Interviewer: The target is a bacterial UPF0033 domain-containing protein, with this sequence: MSDIKTVDARGLSCPEPALRAKRAMRDLGSGRIEVIIDNGTARDNVERVARLGGWSVDARELEGEEVWLLLEKS

The starting binder is a nanobody, numbered sequentially along its chain: EVQLVESGGGLVQPGGSLRLSCAASGFTFREFPMSWVRQAPGKGLEWVATIFLHGLITDYVDSVKGRFTISRDNAKKSLYLQMNSLRAEDTAVYYCAKEKEGSTRPSFDYRGQGTLVTVSS

Folding the sequences together gives this model.
């Protein structure tokens, strides 16, 4: 069954959140990846890397200033 | 069609525990965030918690943090809420809800009939 890939990048310093998301996208190739981050710089960087890689990005702001990102590529 | 069926409600004393369950069908369960919402007597709907696709990422309203734990089993298409240290103000009908994509807050458009939790001495 297809796995949901999850990247927990809370508490990580730049550039680690974007690097982890990029590795997940590379390893999976296509499908769905959820990323959890806790700062605006990480959000901007993950979104940019995902879109450059051809992945769409949806975002949800959570309590406690965290953001959940859903990356999708068919 | 989307169907959500809640269970596990009942009468419990303050400080007690209950575990709510929700059976889901009619959609690809693992692809959507799922939420619990509640409605106290005479009040509007209040969001309680959300769990995301894998089940690792969760979000809670402040009033239940540390007391409630949301979980999911994607293979069984089931959503759960473990409620500990229950208080009188937790008395409500609890609903399982499917998330609407793109919202800054959980959508309540798809929810079941609810299960009543009464916390009373």
């Amino acid at each position: 069954m297809s796995d949901i890939k999850t990247v927990d990048a809370r508490g990580l310093s730049c550039p680690e959140p974007a690097l982890r998301a990029k590795r997940a996208m590379r390893d999976l190739g296509s499908g769905r990846i959820e990323v959890i981050i806790d700062n605006g710089t990480a959000r901007d960087n993950v979104e940019r890397v995902a879109r450059l890689g051809g992945w769409s990005v949806d975002a949800r702001e959570l309590e406690g200033e965290e953001v959940w990102l859903l990356l999708e590529k068919s | 069609e989307v169907q959500l069926v809640e269970s596990g409600g009942g009468l419990v004393q303050p400080g007690g525990s209950l575990r709510l369950s929700c059976a889901a069908s009619g959609f690809t369960f693992r692809e959507f965030p799922m939420s619990w919402v509640r409605q106290a007597p005479g009040k509007g709907l209040e969001w309680v918690a959300t769990i995301f696709l894998h089940g690792l990422i969760t979000d809670y309203v402040d009033s239940v943090k540390g007391r409630f734990t949301i979980s999911r089993d994607n293979a069984k298409k089931s959503l759960y809420l473990q409620m500990n240290s229950l208080r009188a103000e937790d008395t409500a009908v609890y609903y399982c809800a499917k998330e609407k994509e793109g919202s800054t807050r959980p959508s309540f458009d798809y929810r079941g009939q609810g299960t009543l939790v009464t916390v009373s001495s």

Designer: All the structures and outcomes here are computed predictions, and real binding may differ.

Interviewer: What happens with Thr50 to Tyr, in the binder's CDR2?

Designer: That variant ranks far worse than the starting design, which remains our baseline. Thr50 only grazes the target's Arg60, and with tyrosine there is no reliable prediction of how the binder sits. The ring may be too big for the space, but that is an inference.

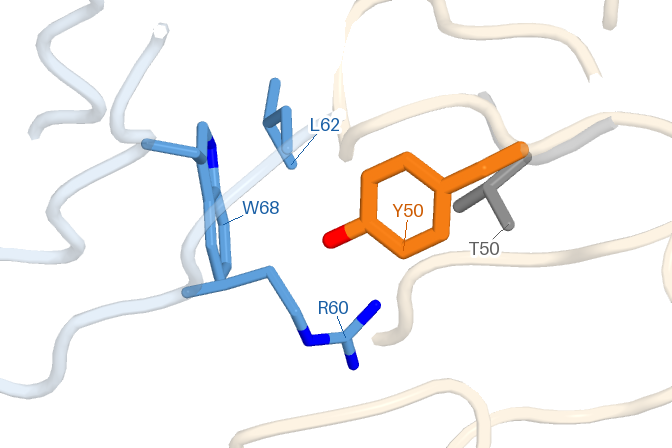
Thr50 to Tyr, overlaid on the earlier pose, with the old side chain in gray, the new one in orange and target Arg60, Leu62 and Trp68 in blue. Throughout, dashed lines are the polar contacts of just the one model drawn; some don't hold up in repeat predictions, and the text doesn't count them.

Interviewer: And His54 to Arg, in the same loop?

Designer: It scores far above the baseline and takes its place. His54 makes a backbone hydrogen bond to the target's Glu34. Arginine keeps that bond and also lies against target Ile4 and Lys5. Its charged tip sits on a long, flexible stretch of carbon atoms, which probably lets it cover a strand that histidine leaves unused.

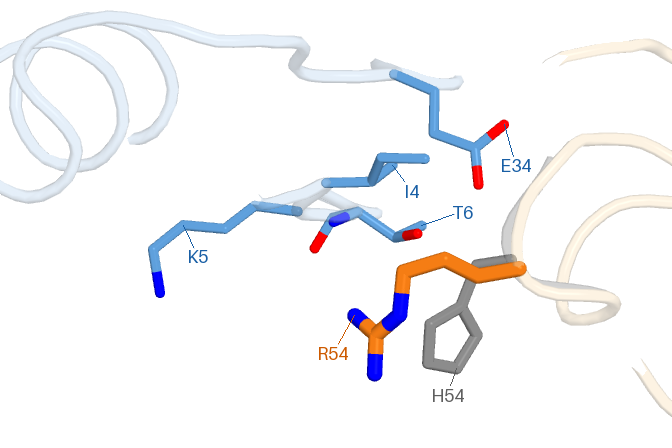
His54 to Arg, with target Ile4, Lys5, Thr6 and Glu34.

Interviewer: With Arg54 in place, what does Thr104 to Gln do in CDR3?

Designer: It ranks about level with the baseline, so Thr104 stays. Both side chains merely brush the target's Ala59, Arg60 and Glu61, and glutamine's extra reach finds no new partner.

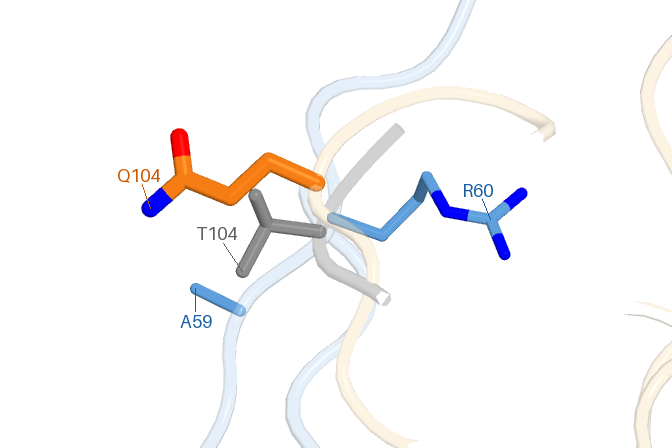
Thr104 to Gln, beside target Ala59 and Arg60.

Interviewer: How about Asp59 to Leu, in CDR2?

Designer: This replacement underperforms in silico by a wide margin and is dropped. Asp59 rests against the target's Leu62 and Glu63 and hydrogen bonds to the backbone of Glu63. Leucine has a similar branched shape but no oxygens to accept that bond, and it retains only the Leu62 contact.

Elsewhere, binder Trp47 loses target Glu63 and binder Ile57 loses target Trp68, although binder Pro33 now meets that tryptophan. The aspartate seems to help hold this side of the interface in position.

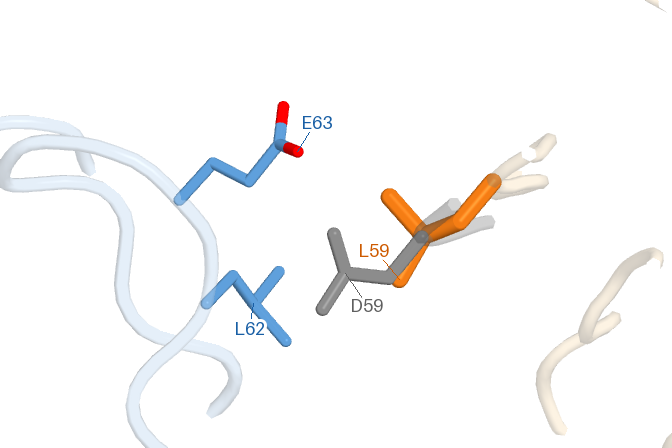
Asp59 to Leu, with target Leu62 and Glu63.

Interviewer: Back at binder position 54, how does Arg54 to Gln fare?

Designer: It ranks better, and Gln54 goes into the baseline. The contact with target Lys5 disappears, while the packing against Ile4 and the backbone hydrogen bond to Glu34 remain. Glutamine adds hydrogen bonds to the target's Ile4 backbone and to Thr6. An amide can both donate and accept, which probably suits the polar groups along this strand better than arginine's tip, which only donates.

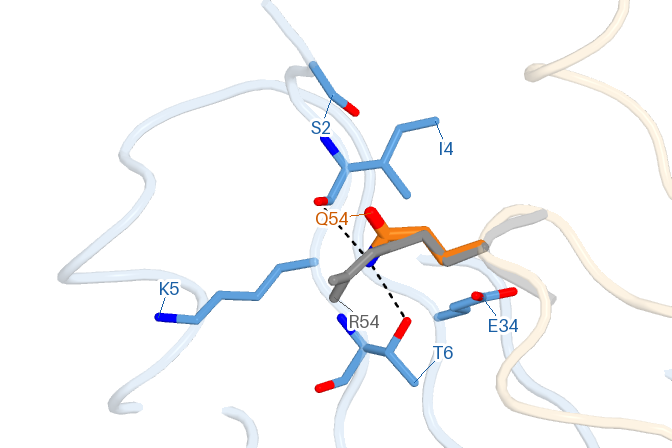
Arg54 to Gln, with target Ser2, Ile4, Lys5, Thr6 and Glu34.

Interviewer: What about Thr104 to Ser, in CDR3?

Designer: The variant scores about the same as the baseline and is not carried forward. Serine, like threonine, makes only glancing contact with target Ala59 and Arg60. Binder Pro106 settles against Arg60, with no evident benefit.

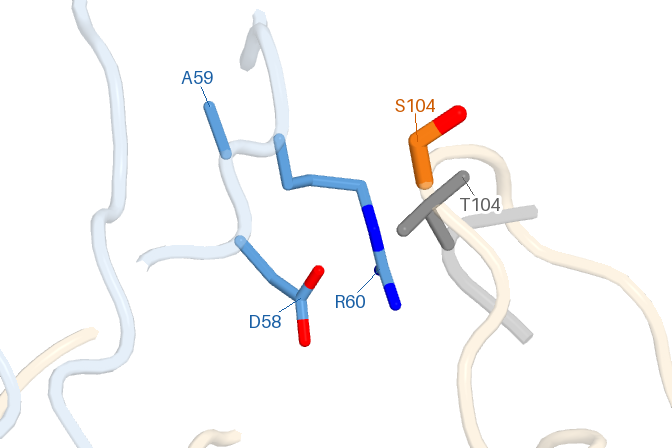
Thr104 to Ser, near target Asp58, Ala59 and Arg60.

Interviewer: Over in CDR1, what comes of Pro33 to Glu?

Designer: It scores far below the baseline, so proline stays. Pro33 sits just within reach of the target's Arg60 and Trp68. One might expect glutamate to pair with the arginine, but the variant has no dependable predicted arrangement, so contacts cannot explain the result. Proline may help shape the loop, or a charge may be hard to accommodate beside the tryptophan.

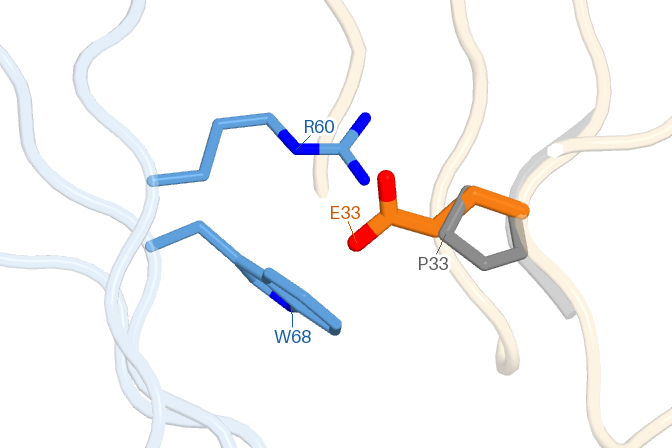
Pro33 to Glu, overlaid on the earlier pose, with target Arg60 and Trp68.

Interviewer: And Leu56 to Tyr, in CDR2?

Designer: The ranking hardly moves, and the baseline keeps Leu56. Either residue leans on the target's Thr6. Leucine apparently covers that small side chain well enough, and the ring and hydroxyl pick up nothing further.

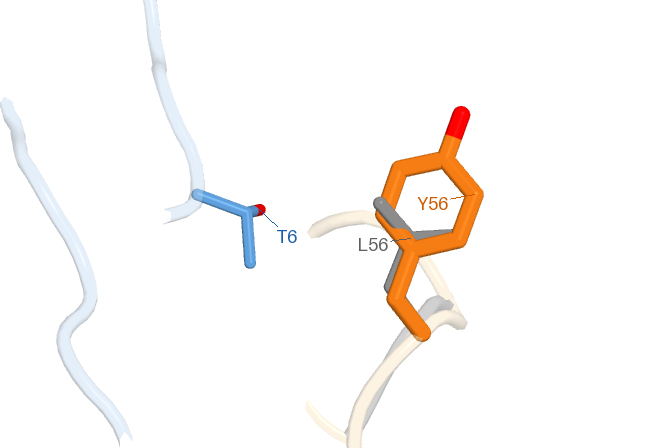
Leu56 to Tyr, beside target Thr6.

Interviewer: What does Glu101 to Leu do, in CDR3?

Designer: It outperforms the baseline in silico and is kept alongside Gln54. Glu101 has no consistent partner, whereas leucine nestles against the target's Trp68 and Leu70. A nonpolar side chain plausibly suits that patch better than a carboxylate, which is costly to take out of water.

The surroundings of target Arg60 change too. Binder Thr50 now packs against it and hydrogen bonds to it, and binder Asp59 forms a salt bridge with it. Some of the gain may therefore be indirect.

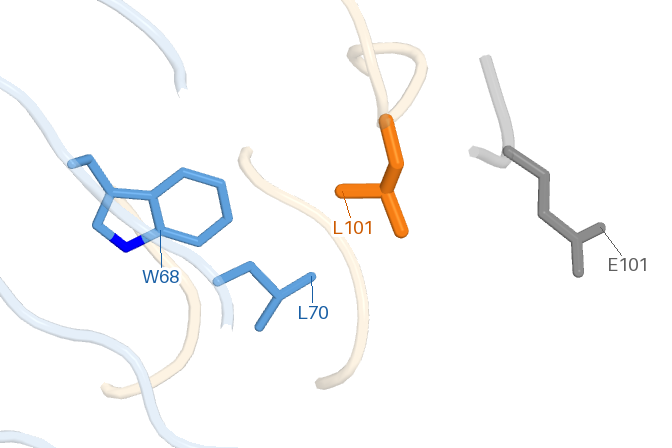
Glu101 to Leu, with the earlier binder overlaid on the new pose beside target Trp68 and Leu70.

Interviewer: From there, how does Gln54 to Ser in CDR2 compare?

Designer: It ranks worse, so Gln54 remains. Serine keeps the backbone bond to target Glu34, and its hydroxyl bonds to Thr6 and Glu34. However, it loses both the packing against target Ile4 and the hydrogen bond to that residue's backbone. Reaching Ile4 looks like the common thread, since arginine and glutamine do so while histidine and serine do not.

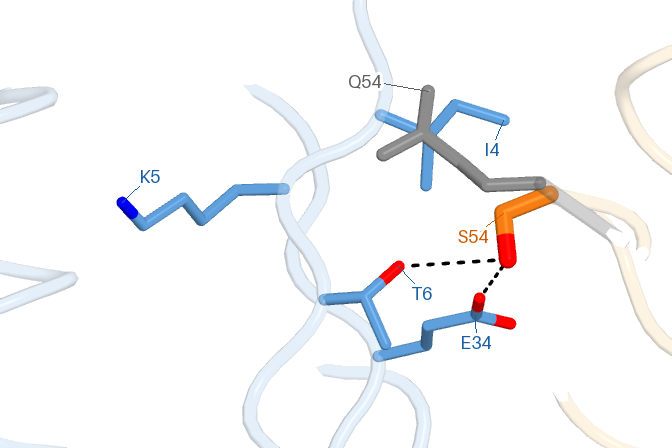
Gln54 to Ser, with target Ile4, Lys5, Thr6 and Glu34.

Interviewer: What happens with Gly102 to Tyr, in CDR3?

Designer: That one scores below the baseline and is set aside. Glycine scarcely meets the target's Asp58, while tyrosine lies against it and hydrogen bonds to target Glu72. Binder Ser103 also gains a backbone hydrogen bond to target Arg60. But Arg60 loses its packing and hydrogen bond with binder Thr50 and its salt bridge with binder Asp59. The new contacts seem to be worth less than those they displace, and losing glycine's flexibility may also matter.

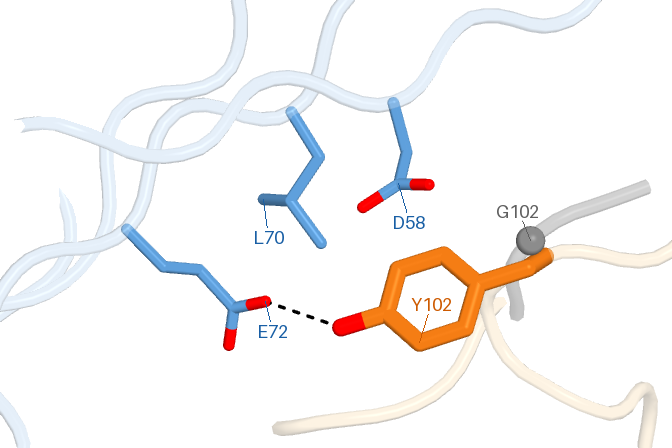
Gly102 to Tyr, with target Asp58, Leu70 and Glu72.

Interviewer: And Thr50 to Phe, in CDR2?

Designer: It underperforms heavily in silico, and Thr50 stays. In this baseline, threonine touches target Arg60 and hydrogen bonds to it, whereas the phenylalanine variant cannot be placed on the target with confidence. Tyrosine has the same effect in a design without that hydrogen bond, so aromatic bulk is the likelier shared cause.

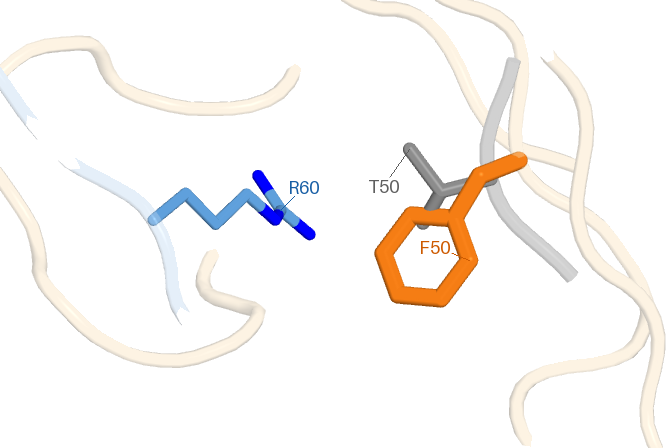
Thr50 to Phe, beside target Arg60.

Interviewer: How does Thr104 to Ser fare now that CDR3 carries Leu101?

Designer: Again it scores roughly level, leaving the baseline as it is. Binder residue 104 now hydrogen bonds to target Glu61, backbone to backbone. Serine makes that bond too, as it requires nothing of threonine's methyl group.

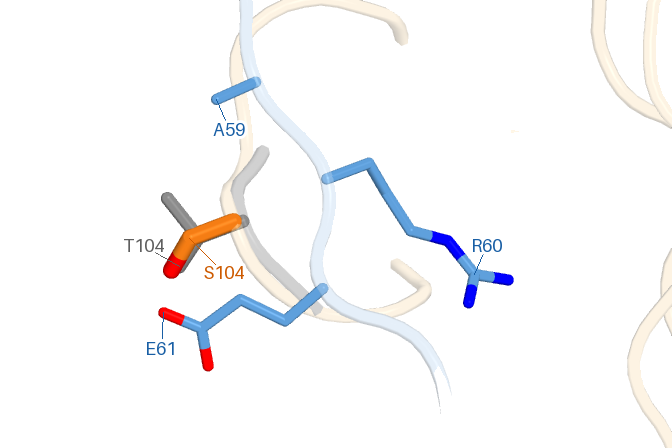
Thr104 to Ser, with target Ala59, Arg60 and Glu61.

Interviewer: What about Phe52 to Trp, in CDR2?

Designer: The variant ranks far worse and is not kept. Phe52 sits against the target's Arg60, Leu62 and Trp68, and tryptophan touches the same residues. The losses are among its neighbours: binder Thr50 gives up its packing and hydrogen bond with Arg60, and binder Trp47 parts from target Glu63. The larger ring may wedge those surfaces apart.

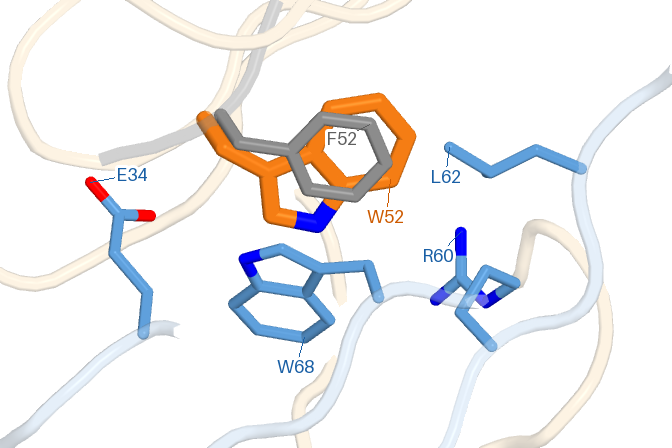
Phe52 to Trp, with target Glu34, Arg60, Leu62 and Trp68.

Interviewer: And Phe52 to Leu, at the same position?

Designer: It also lands far below the baseline, so Phe52 stays. Leucine keeps target Trp68 and picks up Ile36, but lets go of Arg60 and Leu62. Binder Thr50 stops packing against Arg60, binder Ile57 trades target Thr6 and Glu34 for Asp8, and binder Arg30 gains a hydrogen bond to the backbone of target Ser2. The interface appears to shift around the smaller residue. Taken with tryptophan, this suggests a site closely matched to phenylalanine's size and flat shape.

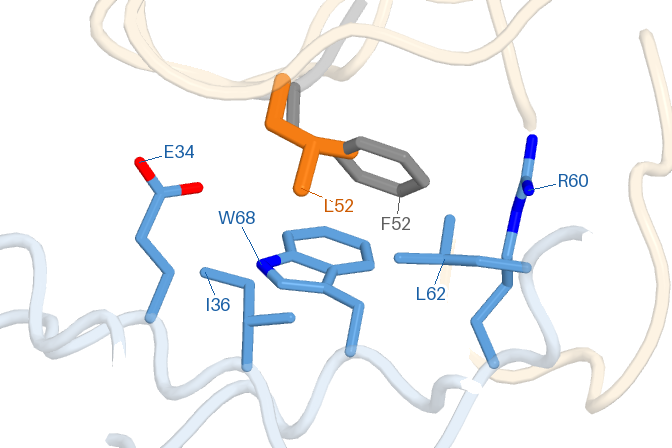
Phe52 to Leu, with target Glu34, Ile36, Arg60, Leu62 and Trp68.

Interviewer: What does Thr104 to Ala do, in CDR3?

Designer: It performs about as well as the baseline in silico, and threonine is retained. Alanine preserves the backbone hydrogen bond with target Glu61 and adds some packing against that residue. With glutamine and serine also neutral, the side chain here seems to matter little.

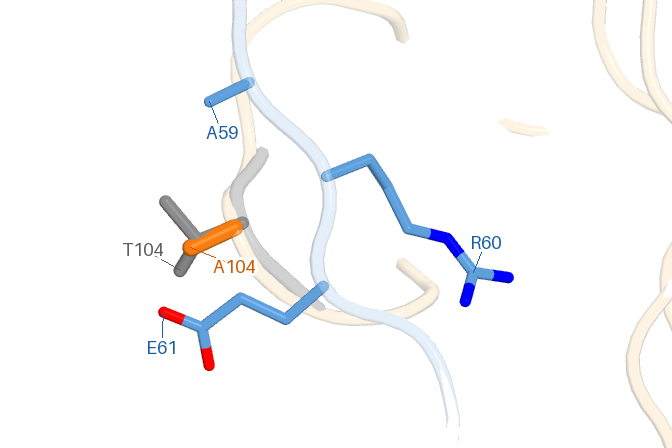
Thr104 to Ala, with target Ala59, Arg60 and Glu61.

Interviewer: How about Glu99 to Tyr, in the same loop?

Designer: This replacement ranks far worse, so Glu99 stays. Glutamate forms a salt bridge with target Arg60, while tyrosine only rests against it. Binder Gly102 gains a backbone hydrogen bond to target Asp58, but binder Thr50 and Phe52 both lose their hold on Arg60. The negative charge probably offsets the arginine's charge and also positions it for its other partners.

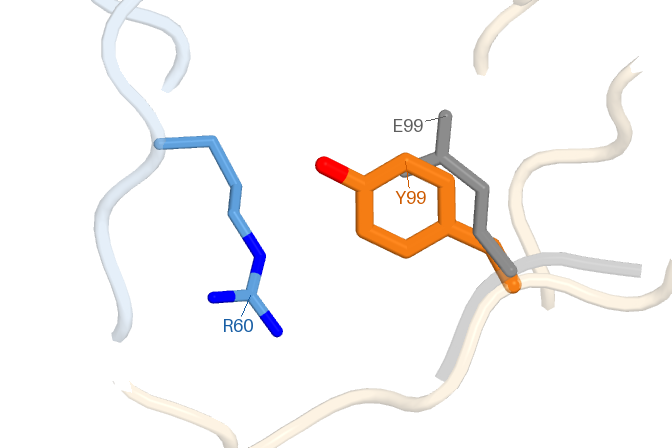
Glu99 to Tyr, beside target Arg60.

Interviewer: Which design ranks best overall?

Designer: The one that differs from the start by His54 to Gln and Glu101 to Leu. It scores far above the starting design, and its interface is predicted with confidence. Its sequence is: EVQLVESGGGLVQPGGSLRLSCAASGFTFREFPMSWVRQAPGKGLEWVATIFLQGLITDYVDSVKGRFTISRDNAKKSLYLQMNSLRAEDTAVYYCAKEKLGSTRPSFDYRGQGTLVTVSS

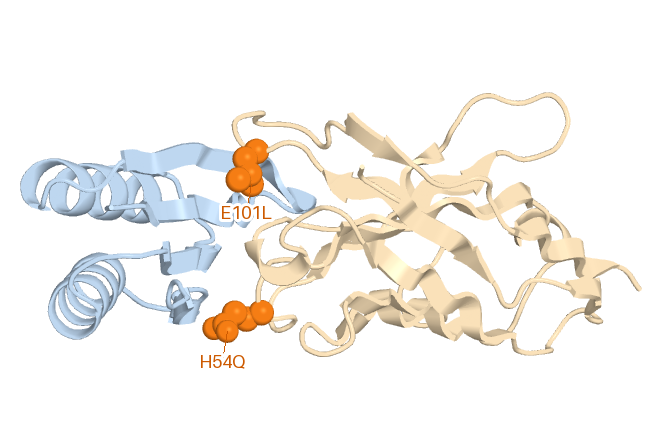
The whole final complex, with the target in pale blue, the binder in pale orange and the side chains of Gln54 and Leu101 as orange spheres.

Interviewer: So what does this target want from a binder?

Designer: The predictions favor a binder that covers the nonpolar face of the target's strands and surrounds its Arg60. Around that arginine, they favor acidic binder residues at 99 and 59, a compact threonine at 50 and phenylalanine at 52. Asp59 also holds the backbone of target Glu63, while Phe52 extends onto target Leu62 and Trp68.

At binder position 101, they favor a nonpolar side chain such as leucine over target Trp68 and Leu70. At 54, they prefer one long enough to reach target Ile4, ideally with an amide that bonds to its backbone and to Thr6. Binder Leu53 and Ile57 also pack against Trp68, though no variant tests them. Positions 56 and 104 tolerate the replacements tried without gaining from them.

The predictions argue against aromatic rings at 50, tryptophan or leucine at 52, glutamate for Pro33, tyrosine for Gly102, and trading the acids at 59 and 99 for leucine and tyrosine, respectively. Above all, they favor adding contacts in ways that leave the partners of the target's Arg60 in place.